# Designing an antibody Fv against a Rosistilla polyhydroxyalkanoic acid system protein

The target is the polyhydroxyalkanoic acid system protein (PHA_gran_rgn) from Rosistilla.

Target sequence: MPKVNSQVTNTLGKEKAKEKLDYMAERMERDYGDKVKNMQRVWEEDTLTISFEAMGFKIKSLLSVSEDVVDVESQLPLAAMPFKGMVQTRMVDTLQKMLS

Starting Fv, numbered sequentially along each chain: VH: QVQLVQSGAEVKKPGSSVKVSCKASGGTISDLLISWVRQAPGQGLEWMGWIDHKYGKINYAQKFQGRVIITADESSNTAYMELNSLKSEDTAVYYCAKIRKVTYYNPRPRDILYISIWGQGTMVTVSS VL: DIVLTQTPLSLPVSLGDQASISCRSSQSLLQSNNKDNLHWYLQKPGQSPKLLIYKVSDRASGVPDRFSGSGSGTDFTLKISRVEAEDLGVYFCSQTSPSGRITFGAGTKLELK

Computed backbone of the complex, before any changes:
Amino acid sequence: MPKVNSQVTNTLGKEKAKEKLDYMAERMERDYGDKVKNMQRVWEEDTLTISFEAMGFKIKSLLSVSEDVVDVESQLPLAAMPFKGMVQTRMVDTLQKMLS
Amino acid sequence: QVQLVQSGAEVKKPGSSVKVSCKASGGTISDLLISWVRQAPGQGLEWMGWIDHKYGKINYAQKFQGRVIITADESSNTAYMELNSLKSEDTAVYYCAKIRKVTYYNPRPRDILYISIWGQGTMVTVSS
Amino acid sequence: DIVLTQTPLSLPVSLGDQASISCRSSQSLLQSNNKDNLHWYLQKPGQSPKLLIYKVSDRASGVPDRFSGSGSGTDFTLKISRVEAEDLGVYFCSQTSPSGRITFGAGTKLELK
Repeated sequence: MPKVNSQVTNTLGKEKAKEKLDYMAERMERDYGDKVKNMQRVWEEDTLTISFEAMGFKIKSLLSVSEDVVDVESQLPLAAMPFKGMVQTRMVDTLQKMLS
Repeated sequence: QVQLVQSGAEVKKPGSSVKVSCKASGGTISDLLISWVRQAPGQGLEWMGWIDHKYGKINYAQKFQGRVIITADESSNTAYMELNSLKSEDTAVYYCAKIRKVTYYNPRPRDILYISIWGQGTMVTVSS
Repeated sequence: DIVLTQTPLSLPVSLGDQASISCRSSQSLLQSNNKDNLHWYLQKPGQSPKLLIYKVSDRASGVPDRFSGSGSGTDFTLKISRVEAEDLGVYFCSQTSPSGRITFGAGTKLELK
């Protein structure tokens, strides 16, 4: 499974960042939940996993929250790899605005 | 990567108290959900309670309510379990343990909690 | 509190045997919105317990695939396809209630005949 790794600076501290990420995930689920299959939001300690199925492909992102950074691991199907750079840039920009 | 190291064995008289320590390394105690479990000689496991220090949340087993005090100290990175009014049947190995929590939000929030790491255990002997 | 009943309490085996251990809960985990909150621990002689299986069927890191867990509702099973000497010890099932309260089965001692 191809993986795309990013790291975003966190100026809010761990707990506030977790709150904001959870709110983002809830909004994604509300806005896109019936447009994809099996959309799921899972917290394991300080790691948020967002996963869903689209067009037969499984997509999964793990966001690990620390006091100073958020580490993002996105697992993309081979068919989506041509879009890797654009997805990574948009995700990093969005998270950076949210966590600053 | 988290490790839990407990204080040494203790011999106590009935009616006294014991306080067992559990020092964490590889993680910060306030970020850990720490449980205490005991095992009398030749017997099974008995859950005593857990502490989630960051959120000020403590859960005690009904059997130990009023007799056990579970605490954590951030400056020493150590959790404690104090058991009061000791009796001979309190003779046991006392374990601290890290609980891993997984929360699923589909369809509604539900928590999965299980012990992922156990300390080495502390023998407490209560005898006259 | 939810009571977990393990059977058998003692399971004598020869090396290479298949072994099966049952854990039955006093309440359905489905009924309490507590799906998959059933776990298994192994305590080898002279050691602390260690996580073996979590969430009914997920093997902990380093646990060989001869161990498998299954079940739902009230009835859960741990199986060992071929018992090895390192598998001897006491097996405990455990559940965590929606309120975060933990209970253990009484244990099953896997021992040589």

Every structure and binding effect described here is inferred by computation, and none has been observed experimentally.

## Phenylalanine at 55, glutamine at 100

The first variant has phenylalanine in place of heavy-chain Tyr55, which makes no steady target contact, and glutamine in place of Arg100, which packs and forms a salt bridge with target Glu44. Adding these changes should weaken binding. No reliable pose emerges. Glutamine cannot form the salt bridge, a plausible cause, though two residues change together.

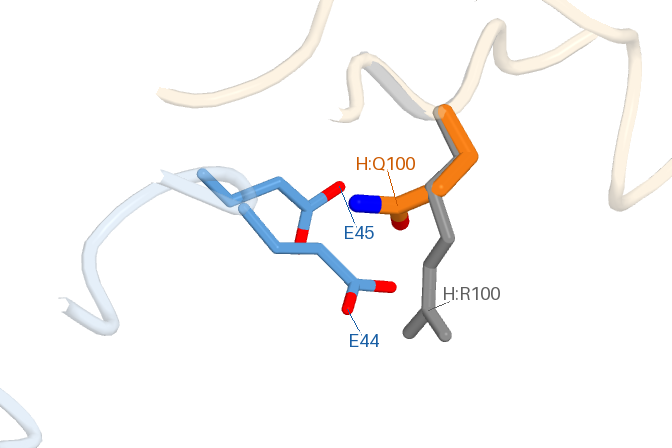
Heavy-chain Gln100 (orange) and the old arginine (gray), overlaid on the parent's pose near target Glu44 and Glu45 (blue). Throughout, dashed lines are the polar contacts of just the one model drawn; the text goes by what most predictions agree on, which may be fewer bonds.

## Phenylalanine at 55

Now phenylalanine in place of heavy-chain Tyr55 is the only change. The computed result is essentially unaltered binding, and the starting design remains the parent. The new ring also lacks steady contact, so the hydroxyl seems dispensable and the earlier loss points to Arg100.

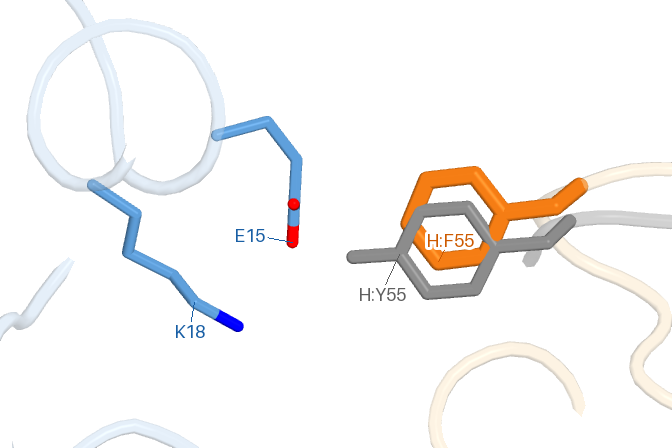
Phenylalanine in place of heavy-chain Tyr55, with target Glu15 and Lys18.

## Asparagine at 103

Asparagine goes in place of heavy-chain Thr103, a CDR-H3 residue whose backbone hydrogen-bonds to that of target Trp43. The predicted effect is unfavorable, and the complex cannot be placed with confidence. Asparagine has the same backbone groups, so threonine's branched side chain may help hold them in a strand-like shape.

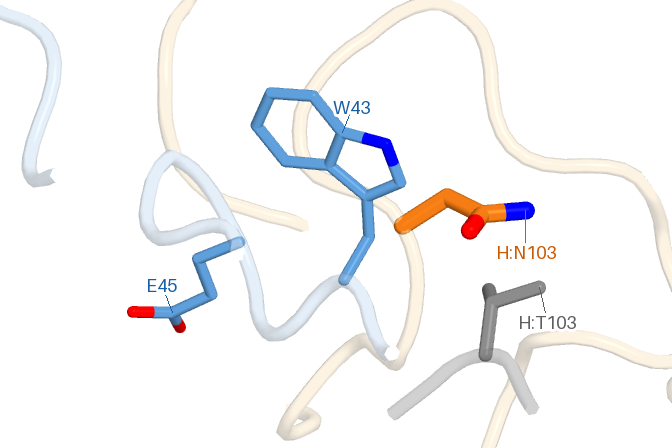
Heavy-chain Asn103 overlaid on the parent's pose, with target Trp43 and Glu45.

## Asparagine at 100, aspartate at 105

This variant has asparagine in place of heavy-chain Arg100, the partner of target Glu44, and aspartate in place of Tyr105, which pairs backbones with target Arg41 and packs against Arg41 and Trp43. In silico, affinity declines relative to the parent. The pose is uncertain. Lost charge at 100 or lost packing at 105 could each be responsible.

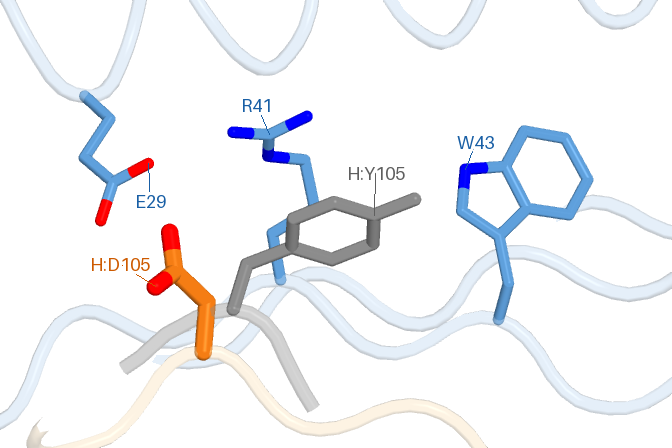
Heavy-chain Asp105 overlaid on the parent's pose, with target Glu29, Arg41 and Trp43.

## Lysine at 55, isoleucine at 102

Lysine goes in place of heavy-chain Tyr55, which has no steady partner, and isoleucine in place of Val102, which rests against target Glu44. Predicted binding goes up, and this variant becomes the parent. Ile102 still rests on Glu44, and Lys55 finds no steady contact. Extra packing surface or added positive charge near an acidic target might help, but the contacts do not settle which.

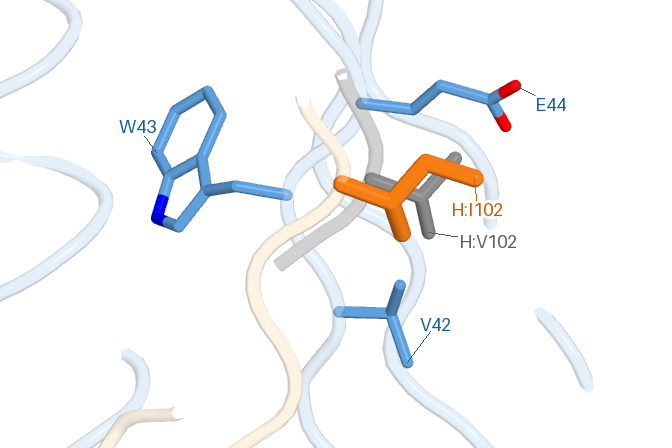
Isoleucine in place of heavy-chain Val102, with target Val42, Trp43 and Glu44.

## Phenylalanine at 105

Here phenylalanine is in place of heavy-chain Tyr105, whose ring lies against target Arg41 and Trp43. This change should make little difference to binding, and the parent stays. Both packing contacts and the backbone bond to Arg41 survive, suggesting that the hydroxyl adds little.

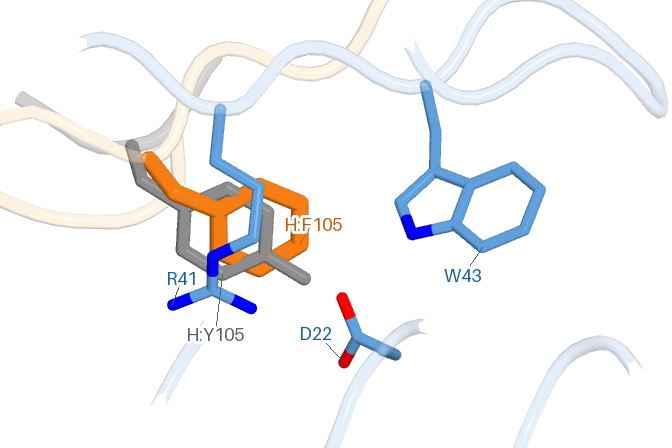
Phenylalanine in place of heavy-chain Tyr105, with target Asp22, Arg41 and Trp43.

## Histidine at 54

Histidine goes in place of heavy-chain Lys54, a CDR-H2 residue that packs and forms a salt bridge with target Glu15. Computed binding is about the same, so lysine stays. Histidine keeps the packing and hydrogen-bonds to Glu15, which apparently serves about as well as the charge pair.

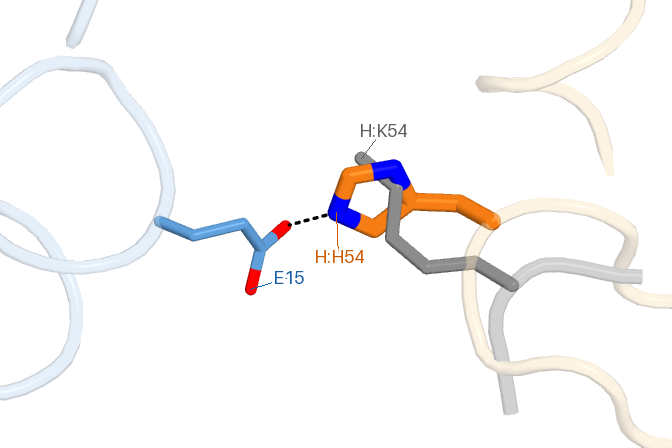
Histidine in place of heavy-chain Lys54, with target Glu15.

## Asparagine at 102, isoleucine at 103

This variant has asparagine in place of heavy-chain Ile102, which touches target Glu44, and isoleucine in place of Thr103, the backbone partner of target Trp43. The prediction is strongly unfavorable, with no dependable pose. One position loses a nonpolar branched side chain and the other a hydroxyl, and either loss might unsettle the loop's fit against the target strand.

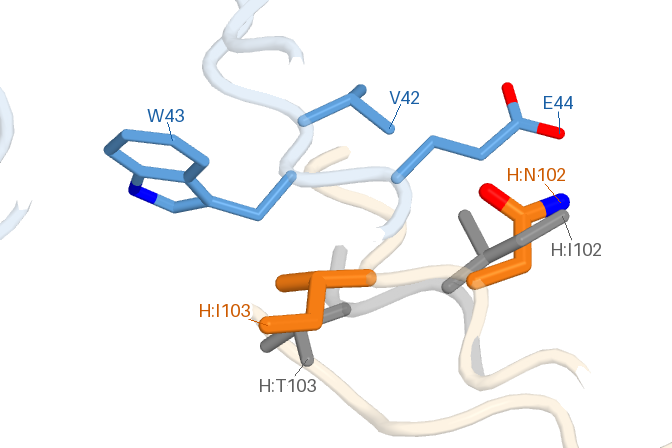
Heavy-chain Asn102 and Ile103 overlaid on the parent's pose, with target Val42, Trp43 and Glu44.

## Phenylalanine at 31, arginine at 105

Phenylalanine goes in place of heavy-chain Asp31, which forms a salt bridge with target Lys14 but sits near the like-charged Glu15. Arginine goes in place of Tyr105, which packs against target Arg41 and Trp43. In silico, affinity improves greatly, making this the new parent.

Phe31 has no steady contact. Arg105 gives up the Trp43 packing but keeps its backbone bond and packing with Arg41, despite their shared charge, and reaches a salt bridge with target Asp22. Heavy-chain Asn106 gains hydrogen bonds to target Glu29 and the Arg41 backbone. These new links probably drive the gain, although this variant cannot separate the two changes.

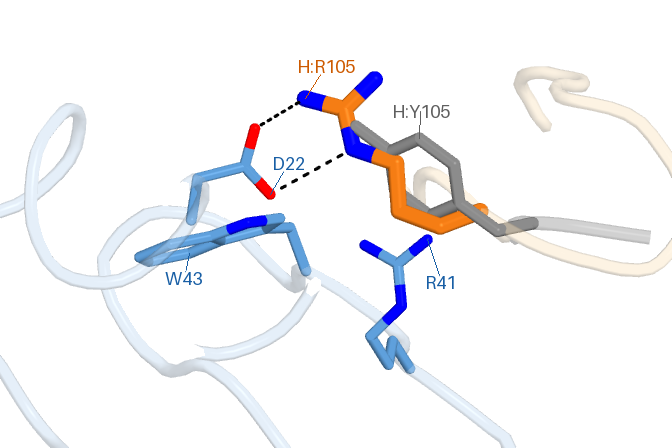
Arginine in place of heavy-chain Tyr105, with target Asp22, Arg41 and Trp43.

## Valine at 103, lysine at 114

Valine goes in place of heavy-chain Thr103, backbone-bonded to target Trp43, and lysine in place of Tyr114, a CDR-H3 residue without steady target contact. Predicted binding drops sharply, and no trustworthy pose remains. Valine keeps threonine's shape without its hydroxyl, which may matter, but the change at 114 could equally be the cause.

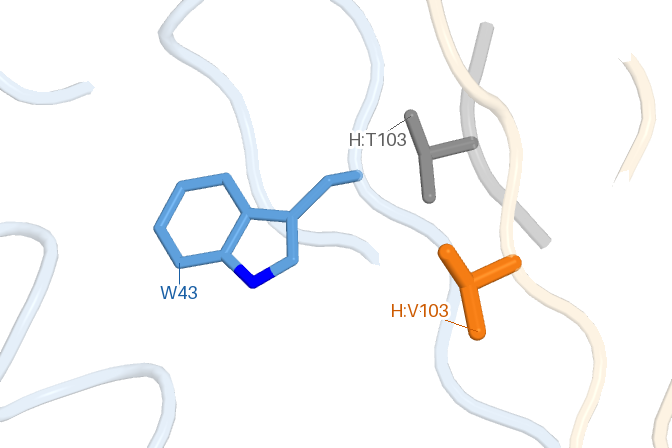
Valine in place of heavy-chain Thr103, with target Trp43.

## Serine at 28, arginine at 114

This variant has serine in place of heavy-chain Thr28 and arginine in place of Tyr114, neither of which steadily touches the target. Adding the pair should make binding much weaker. The pose becomes unreliable, and no direct contact of either old residue explains why.

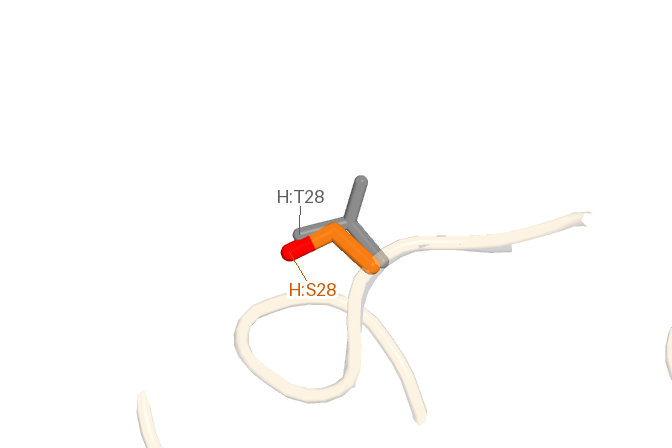
Heavy-chain Ser28 overlaid on the parent's pose, with no target residue close enough to draw.

## Arginine at 114

Arginine in place of heavy-chain Tyr114, which lacks a steady target partner, now stands alone. The computed result is much weaker binding, again without a settled pose. This change is therefore enough to account for the previous loss. The tyrosine may support CDR-H3 from within the antibody, a role that neither arginine nor lysine would readily fill.

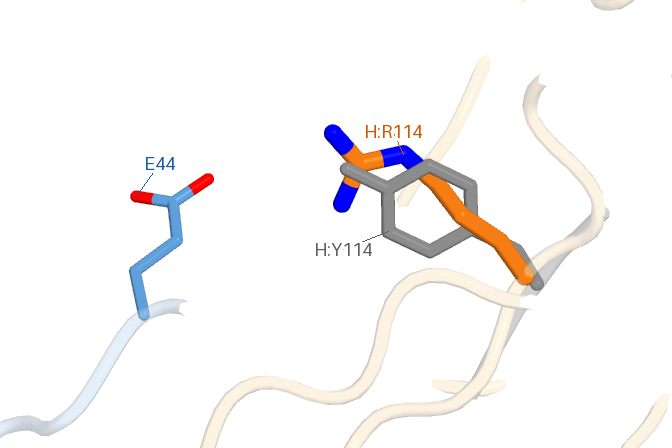
Heavy-chain Arg114 overlaid on the parent's pose, with target Glu44.

## Valine at 102, arginine at 109

Valine returns in place of heavy-chain Ile102, which lies against target Glu44, and arginine goes in place of Pro109, which has no steady target contact. The predicted effect is very unfavorable, and the binding pose is unresolved. The starting design held its pose with valine, so suspicion falls on losing a proline that may stiffen the loop, though that change is not isolated.

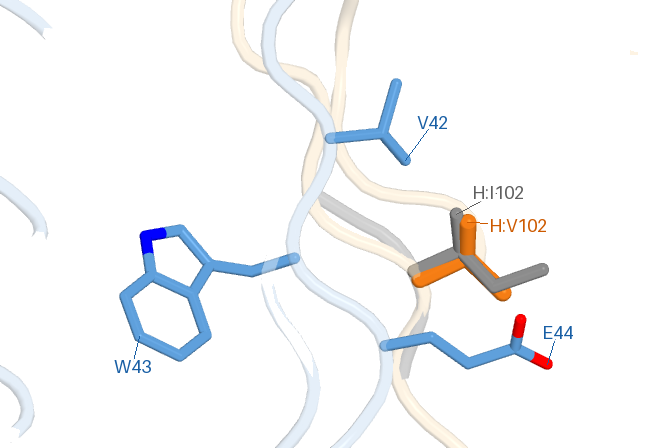
Heavy-chain Val102 overlaid on the parent's pose, with target Val42, Trp43 and Glu44.

## Aspartate at 31

Aspartate returns in place of heavy-chain Phe31, which makes no steady contact. In silico, affinity improves, and this variant becomes the parent. The salt bridge with target Lys14 is back, the likely reason, and Arg105 now packs against target Trp43. Heavy-chain Lys54 comes near the like-charged Lys14 without cancelling the benefit. Since phenylalanine is the less favored residue here, the earlier large gain can be credited to Arg105.

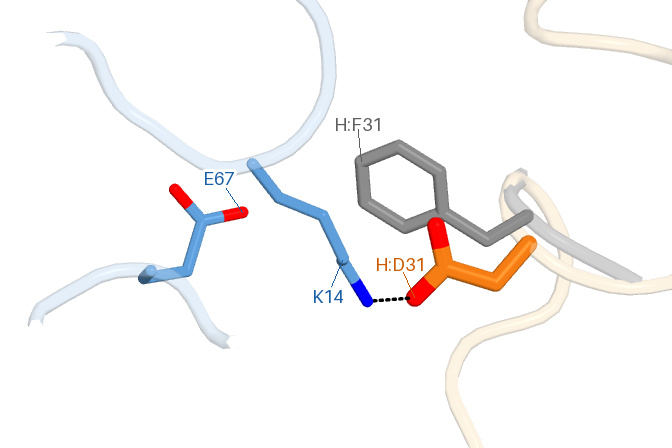
Aspartate in place of heavy-chain Phe31, with target Lys14 and Glu67.

## Glutamine at 31, asparagine at 105

Glutamine goes in place of heavy-chain Asp31, and asparagine in place of Arg105, which form salt bridges with target Lys14 and Asp22 respectively. Predicted binding falls steeply. Gln31 only grazes Lys14. Asn105 keeps its backbone bond and packing with Arg41, but offers Asp22 only a hydrogen bond and loses Trp43. Heavy-chain Asn106 loses its contacts with target Gln40 and the Arg41 backbone. Neutral amides seem poor substitutes for these charges, though each one's share is unknown.

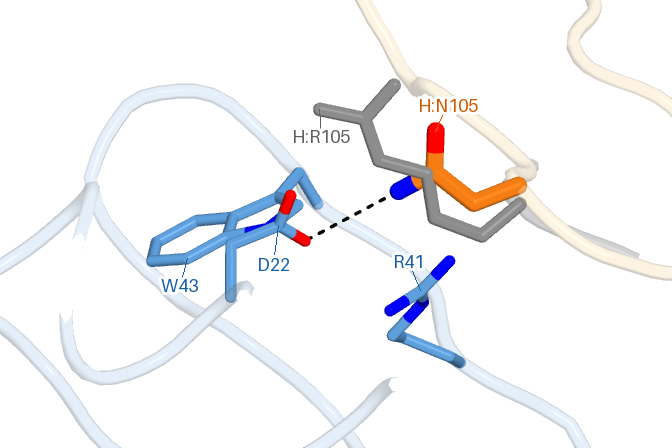
Asparagine in place of heavy-chain Arg105, with target Asp22, Arg41 and Trp43.

## Glutamate at 31, lysine at 104

This variant has glutamate in place of heavy-chain Asp31, the partner of target Lys14, and lysine in place of Tyr104, which packs against target Val42. These changes should weaken binding greatly, and they leave no credible pose. Glutamate preserves the charge, so trading a ring for a charge beside nonpolar Val42 is the likelier cause, although glutamate's extra length may also matter.

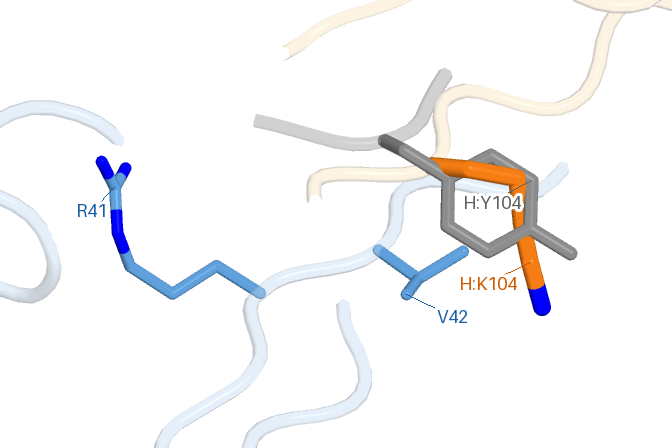
Heavy-chain Lys104 overlaid on the parent's pose, with target Arg41 and Val42.

## The final design

The best design is the variant that restores heavy-chain Asp31. It differs from the start by heavy-chain Lys55, Ile102 and Arg105, and is predicted to bind far better, with moderate confidence in the modelled interface. In this model Lys55 joins Lys54 in a salt bridge with target Glu15, and Arg100 packs against target Glu45.

Final sequence: VH: QVQLVQSGAEVKKPGSSVKVSCKASGGTISDLLISWVRQAPGQGLEWMGWIDHKKGKINYAQKFQGRVIITADESSNTAYMELNSLKSEDTAVYYCAKIRKITYRNPRPRDILYISIWGQGTMVTVSS VL: DIVLTQTPLSLPVSLGDQASISCRSSQSLLQSNNKDNLHWYLQKPGQSPKLLIYKVSDRASGVPDRFSGSGSGTDFTLKISRVEAEDLGVYFCSQTSPSGRITFGAGTKLELK

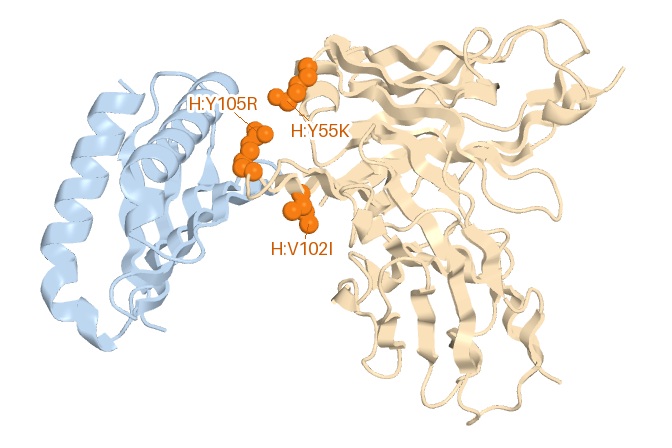
The final complex, with the target pale blue, the binder pale orange and the side chains that differ from the start as orange spheres.

## What this target wants from a binder

The predictions favor a heavy-chain CDR-H3 that pairs backbones with target Arg41 and Trp43. Along that loop they favor a branched nonpolar residue at 102 against target Glu44, threonine at 103, and tyrosine at 104 against target Val42. Arginine at 105, reaching target Asp22, gives the clearest gain, and neighboring Asn106 hydrogen-bonds to target Glu29.

Around this core, they favor complementary charges: heavy-chain Asp31 for target Lys14, lysine or histidine at 54 for Glu15, and Lys98 and Arg100 near Glu44 and Glu45. Lysine at 55 fits this pattern, though its own contribution is untested.

The predictions argue against neutralizing heavy-chain positions 31, 100 and 105, replacing Thr103, or putting a positive charge at 114. They also suggest caution with Tyr104 and Pro109, each changed only alongside another residue. A loop residue with no steady target contact may still be needed to position those that have one.